Comparing substitutions in an antibody Fv designed against HPr

The target is the archaeal phosphocarrier protein HPr of the phosphotransferase system: MKTLKVKVSNRSGLHARPAAVFVQTARKFKSRITVRKLDKAADSKNILQLLALGVDMGDEIEIVAEGPDEEEAIAELGKLLTEVLPSIDK

The starting binder is an antibody Fv with heavy and light variable domains: VH: EVQLVQSGAEVKKPGSSVKVSCKASGYTFSDSDISWVRQAPGQGLEWMGVILLISGNTNYAQKFQGRVTITADESTSTAYMELSSLRSEDTAVYYCARIPEEYDTVMDYWGQGTLVTVSS VL: NFMLTQPHSVSESPGKTVTISCTRSSGDFGWLDFQWYQQRPGSAPTTVIYENNKRPSGVPDRFSGSIDSSSNSASLTISGLKTEDEADYYCQSLDVSTMAYVFGGGTKLTVL

The site is mostly helical. Its hydrophobic patch includes Ala16, Ala20, Ile47, Leu48 and Leu51, with polar and charged neighbours such as Arg17, Gln24, Arg27, Asp43, Asn46 and Gln49. Target residues have no prefix, while binder residues carry H: or L: and are numbered sequentially along the heavy or light chain. All the structures are computer models, and the binding effects are predicted from them rather than measured.

Could you tell me whether L:Y101F improves affinity?

Result: Yes, predicted affinity improves greatly. Both rings rest against Leu48 from CDR-L3, so losing the hydroxyl may simply suit a nonpolar spot. Elsewhere, H:Asn57 now meets Ala52 and L:Trp31 meets Ile47, while H:Asp104 loses its hydrogen bond to the Leu48 backbone. This mutant becomes the best design so far.

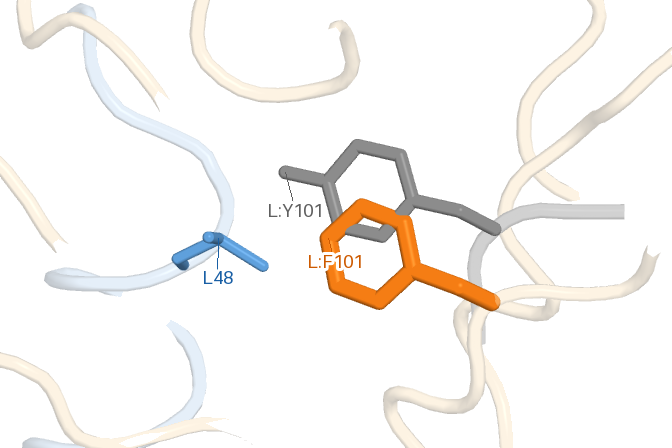
L:Y101F beside Leu48, with the old side chain in gray, the new one in orange and the target in blue. Only one of the repeated predictions is pictured each time, with dashes for its possible hydrogen bonds; the text counts only contacts that most of the models share.

What's the verdict on L:L94V?

Result: Unfavourable, with much weaker predicted binding. L:Leu94 in CDR-L3 lies against Ile47 and Leu48. Valine may be too short to reach them, though the mutant has no reliable pose to confirm this. Leucine stays.

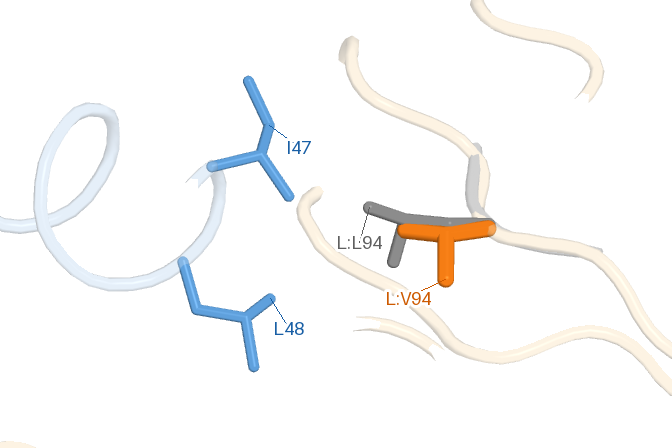
L:L94V beside target Ile47 and Leu48.

Suppose H:E101Y/L:W31L were introduced. What would happen to binding?

Result: It would be expected to weaken. In CDR-H3, tyrosine replaces a glutamate close to the like-charged Asp43 and hydrogen bonds to that aspartate, which looks helpful. In CDR-L1, however, leucine keeps only Ala20 and Gln24 of the tryptophan's partners, giving up Val23, Arg27 and Ile47. The salt bridge from L:Asp28 to Arg17 also goes. These losses may outweigh any gain, and neither substitution is kept.

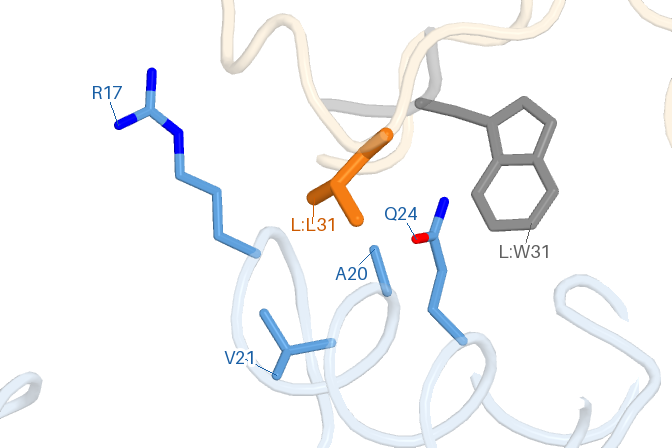
L:W31L near target Arg17, Ala20, Val21 and Gln24, with the old binder overlaid on the new pose.

Does H:D104V/L:M99I hurt binding?

Result: Yes, it hurts predicted binding. H:Asp104 in CDR-H3 forms a salt bridge with Arg27 and a hydrogen bond to the Ile47 backbone. Valine can do neither and only touches Asn46, although L:Asp33 pairs with Arg27 instead. In CDR-L3, isoleucine keeps the methionine's contact with Leu51 but loses Leu48, and H:Asn57 also leaves Ala52. Either substitution could be responsible, and both are dropped.

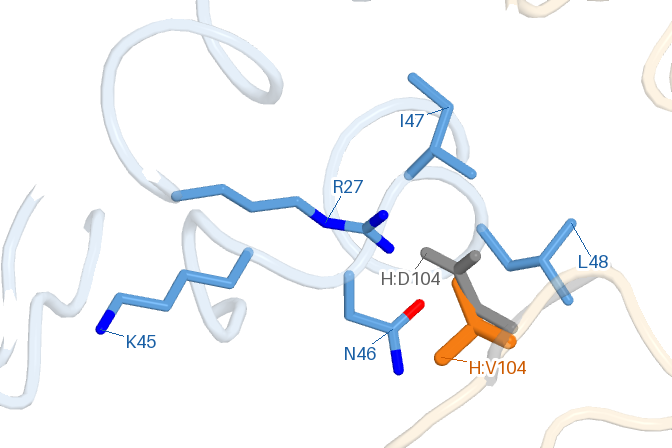
H:D104V among target Arg27, Lys45, Asn46, Ile47 and Leu48.

Does H:D33Y/L:L94Y improve affinity for the target?

Result: No, predicted affinity drops sharply. H:Asp33 in CDR-H1 only grazes Leu48, whereas its replacement hydrogen bonds to Asn46 and Gln49. L:Tyr94 adds Leu51 to the leucine's contacts. Yet the pose shifts, and L:Met99 loses Leu48. The contacts alone don't explain so large a drop, though crowding or a buried hydroxyl might. The best design so far stands.

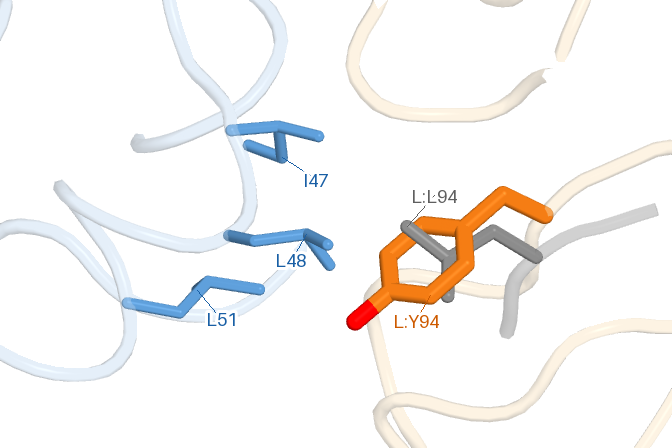
L:L94Y beside target Ile47, Leu48 and Leu51.

What's the verdict on H:L52F/H:D104Y?

Result: Unfavourable, with far weaker computed binding. Aromatic rings replace both the CDR-H2 leucine that sits on Leu48 and the aspartate that pairs with Arg27. No dependable pose emerges, so excess bulk and the lost charge are only plausible causes. Neither substitution goes forward.

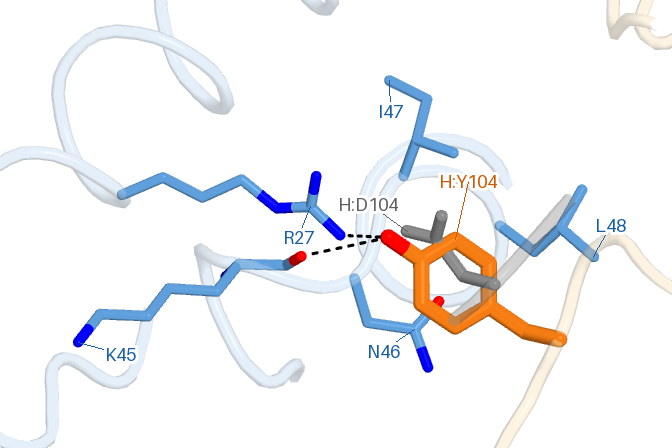
H:D104Y among target Arg27, Lys45, Asn46, Ile47 and Leu48.

Suppose the binder carried H:L52H/L:V96Y. How would binding respond?

Result: It is predicted to weaken greatly. Histidine puts a polar ring where leucine meets Leu48, and tyrosine enlarges a CDR-L3 valine that fits against Ala16 and Ile47. Either might disturb the hydrophobic packing, but the mutant cannot be placed on the target with confidence. It is set aside.

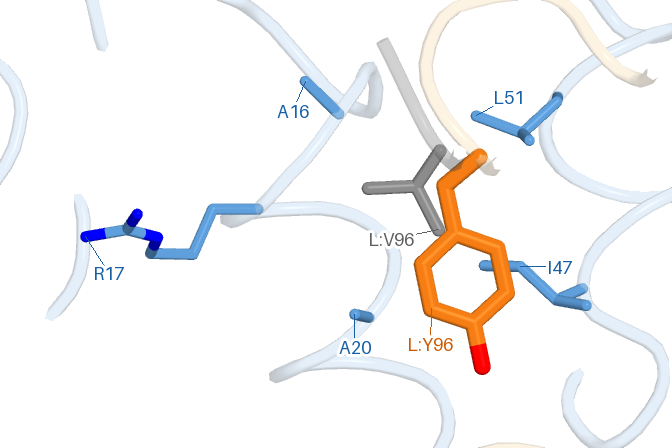
L:V96Y near target Ala16, Arg17, Ala20, Ile47 and Leu51.

Does L:D28T/L:D33Y hurt binding?

Result: No, it is predicted to help. L:Thr28 gives up the salt bridge to Arg17 and has no stable target contact, while L:Tyr33 only brushes Arg27, as the aspartate does in the best design so far. The gains appear nearby, where L:Phe29 settles against Arg17 and L:Leu32 against Gln24. This suggests an indirect effect on how CDR-L1 sits. Both substitutions are carried forward.

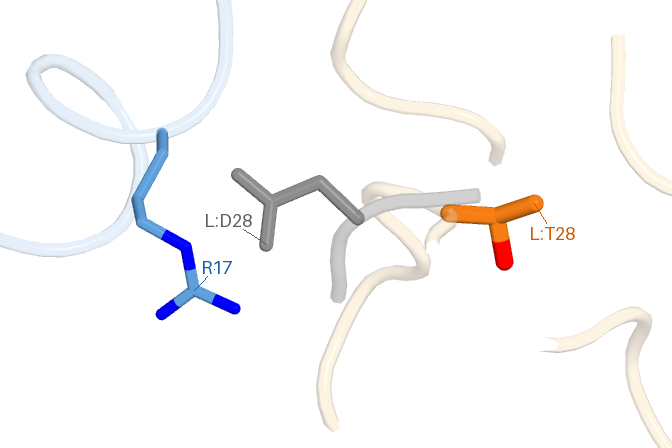
L:D28T beside target Arg17.

Could you tell me whether L:L94F/L:M99R raises affinity?

Result: Yes, modelled affinity improves. L:Phe94 keeps Ile47 and Leu48 and extends to Leu51, much as tyrosine does but without a hydroxyl. L:Arg99 retains Leu51 and trades Leu48 for Ala52. L:Val96 gains Ala20 and Leu51, while H:Asn57 loses a hydrogen bond to the Ala52 backbone. Fuller coverage of the hydrophobic patch may explain the gain, though neither substitution can be credited alone. Both join the best design so far.

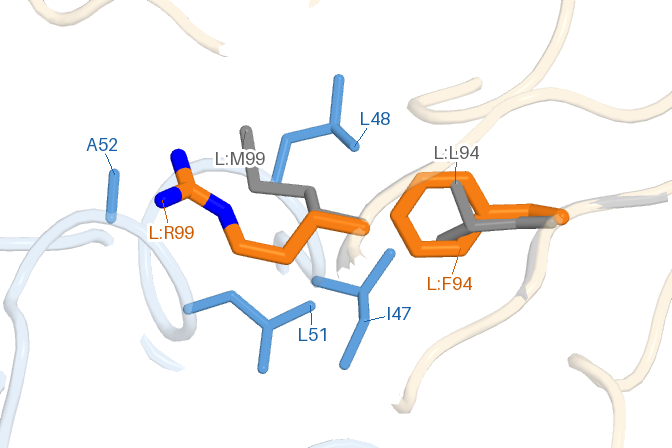
L:L94F/L:M99R beside target Ile47, Leu48, Leu51 and Ala52.

What's the verdict on H:E101D?

Result: Neutral. Predicted binding is about the same. The shorter acid no longer sits close to Asp43 and keeps the backbone hydrogen bond to Asn46, but loses the hydrogen bond to Gln49. Meanwhile, L:Trp31 gains Arg27 and L:Phe29 loses Ala20. These changes may cancel, and glutamate stays.

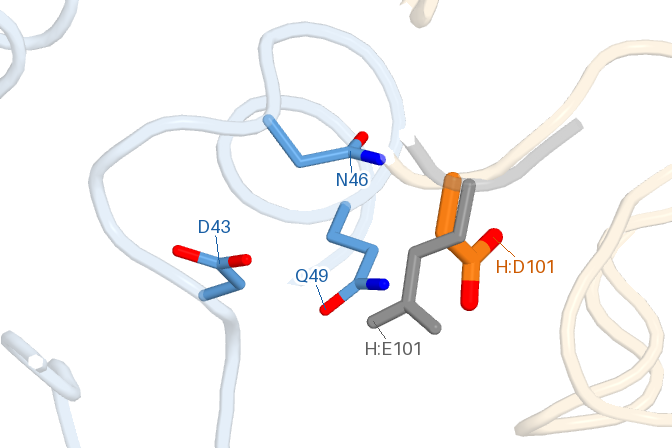
H:E101D near target Asp43, Asn46 and Gln49.

Suppose L:W31D were introduced. What would binding do?

Result: It would be expected to weaken. Tryptophan spans Ala20, Val23, Gln24 and Ile47, whereas aspartate hardly reaches Ala20 and Gln24. L:Phe29 and L:Val96 also lose Ala20 and L:Leu32 loses Gln24, although L:Val96 gains Ile47. Together with the earlier leucine mutant, this suggests that the surface favours a broad ring. Tryptophan is retained.

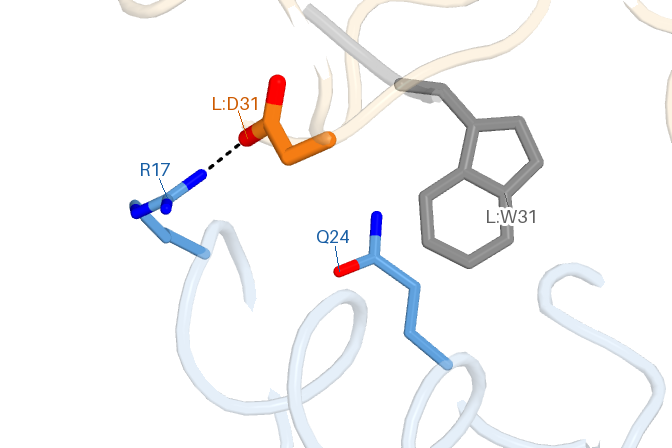
L:W31D near target Arg17 and Gln24, with the old binder overlaid on the new pose.

Does L:T28D/L:F29D hurt binding?

Result: No, computed binding is essentially unchanged. L:Asp28 restores the salt bridge to Arg17, while L:Asp29 gives up most of the phenylalanine's packing against Arg17 and Ala20. Other contacts rearrange too, with Gln24 losing L:Leu32 but gaining a hydrogen bond to the L:Gly30 backbone. Polar gains may offset the lost packing. The pair is not adopted.

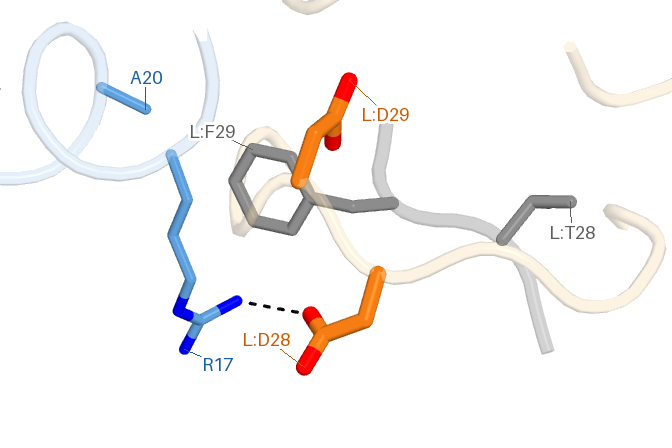
L:T28D/L:F29D beside target Arg17 and Ala20.

Does H:I99W improve affinity?

Result: No, predicted affinity falls steeply. H:Ile99 in CDR-H3 rests on Leu48, but tryptophan finds no lasting target contact. H:Glu101 loses its backbone hydrogen bond to Asn46, H:Asn57 leaves Ala52, and Arg27 pairs with L:Glu51 in place of H:Asp104. The large ring probably unsettles the loop. Isoleucine stays.

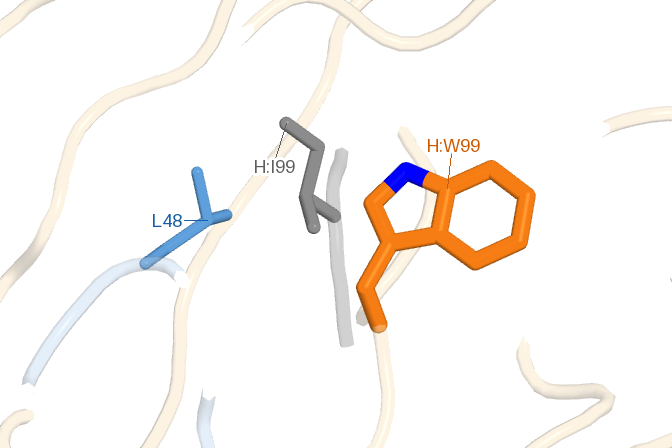
H:I99W beside target Leu48.

What's the verdict on H:I99L/L:F94T?

Result: Unfavourable, with much weaker modelled binding. Both replaced residues touch Leu48, and L:Phe94 also covers Ile47 and Leu51. Without a trustworthy pose the cause is uncertain. Threonine, like valine earlier, may be too small, but the heavy-chain change could contribute. Both are discarded.

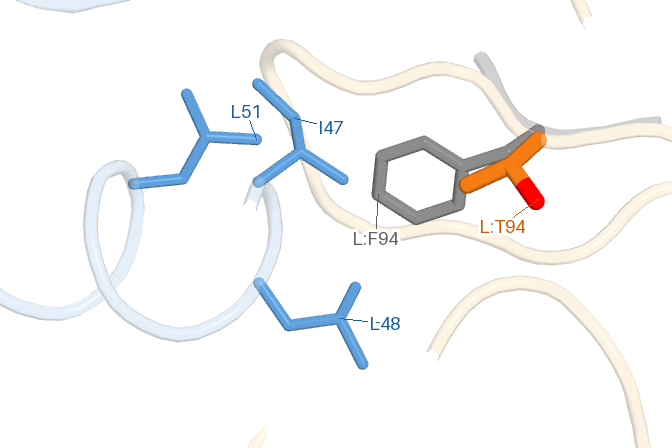
L:F94T near target Ile47, Leu48 and Leu51, with the mutant overlaid on the earlier design's pose.

Suppose H:N57W were introduced. What would happen to binding?

Result: Little change is predicted. Asparagine and tryptophan both lean on Ala52 from CDR-H2, and L:Arg99 loses its own contact there. The ring seems to be tolerated without adding anything, and asparagine remains.

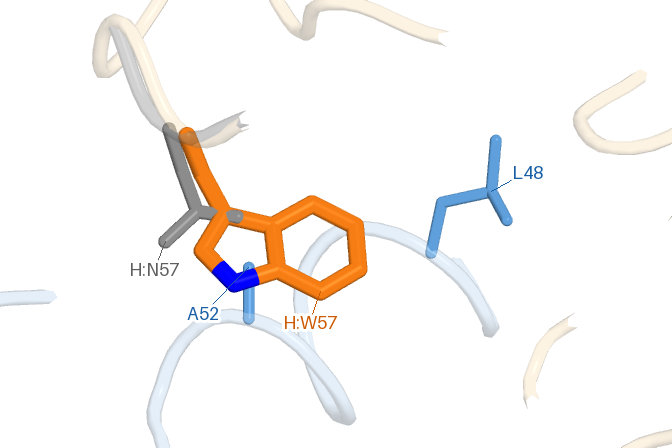
H:N57W near target Leu48 and Ala52.

The best design overall carries L:D28T/L:D33Y/L:L94F/L:M99R/L:Y101F. Its interface is modelled with confidence, and it is predicted to bind far better than the start.

Its sequence is: VH: EVQLVQSGAEVKKPGSSVKVSCKASGYTFSDSDISWVRQAPGQGLEWMGVILLISGNTNYAQKFQGRVTITADESTSTAYMELSSLRSEDTAVYYCARIPEEYDTVMDYWGQGTLVTVSS VL: NFMLTQPHSVSESPGKTVTISCTRSSGTFGWLYFQWYQQRPGSAPTTVIYENNKRPSGVPDRFSGSIDSSSNSASLTISGLKTEDEADYYCQSFDVSTRAFVFGGGTKLTVL

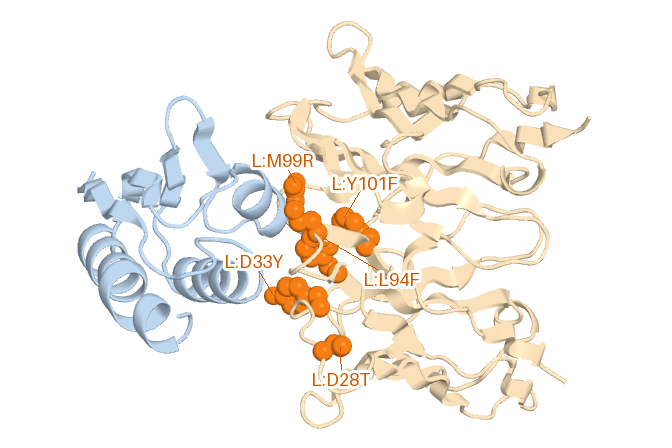
The whole final complex, with the target in pale blue, the binder in pale orange and side chains that differ from the start as orange spheres.

Against this target, the predictions favour well-fitted nonpolar side chains over Ile47, Leu48 and Leu51. Phenylalanine in place of tyrosine at L:101 is the clearest single gain, and L:Phe94, L:Val96, H:Leu52 and H:Ile99 complete that surface. Beside it, they favour the broad ring of L:Trp31 across Ala20, Val23 and Gln24, and probably an aspartate at H:104 for Arg27 and the Ile47 backbone, though that position changes only in paired substitutions. L:Phe94 with L:Arg99, and L:Thr28 with L:Tyr33, are likewise supported only as pairs.

The models allow more freedom at H:57, accept either acid at H:101, and let CDR-L1 meet Arg17 through packing or a salt bridge. They argue against small side chains at L:94 or L:31 and tryptophan at H:99, and suggest caution with added bulk or polarity at H:52 and L:96.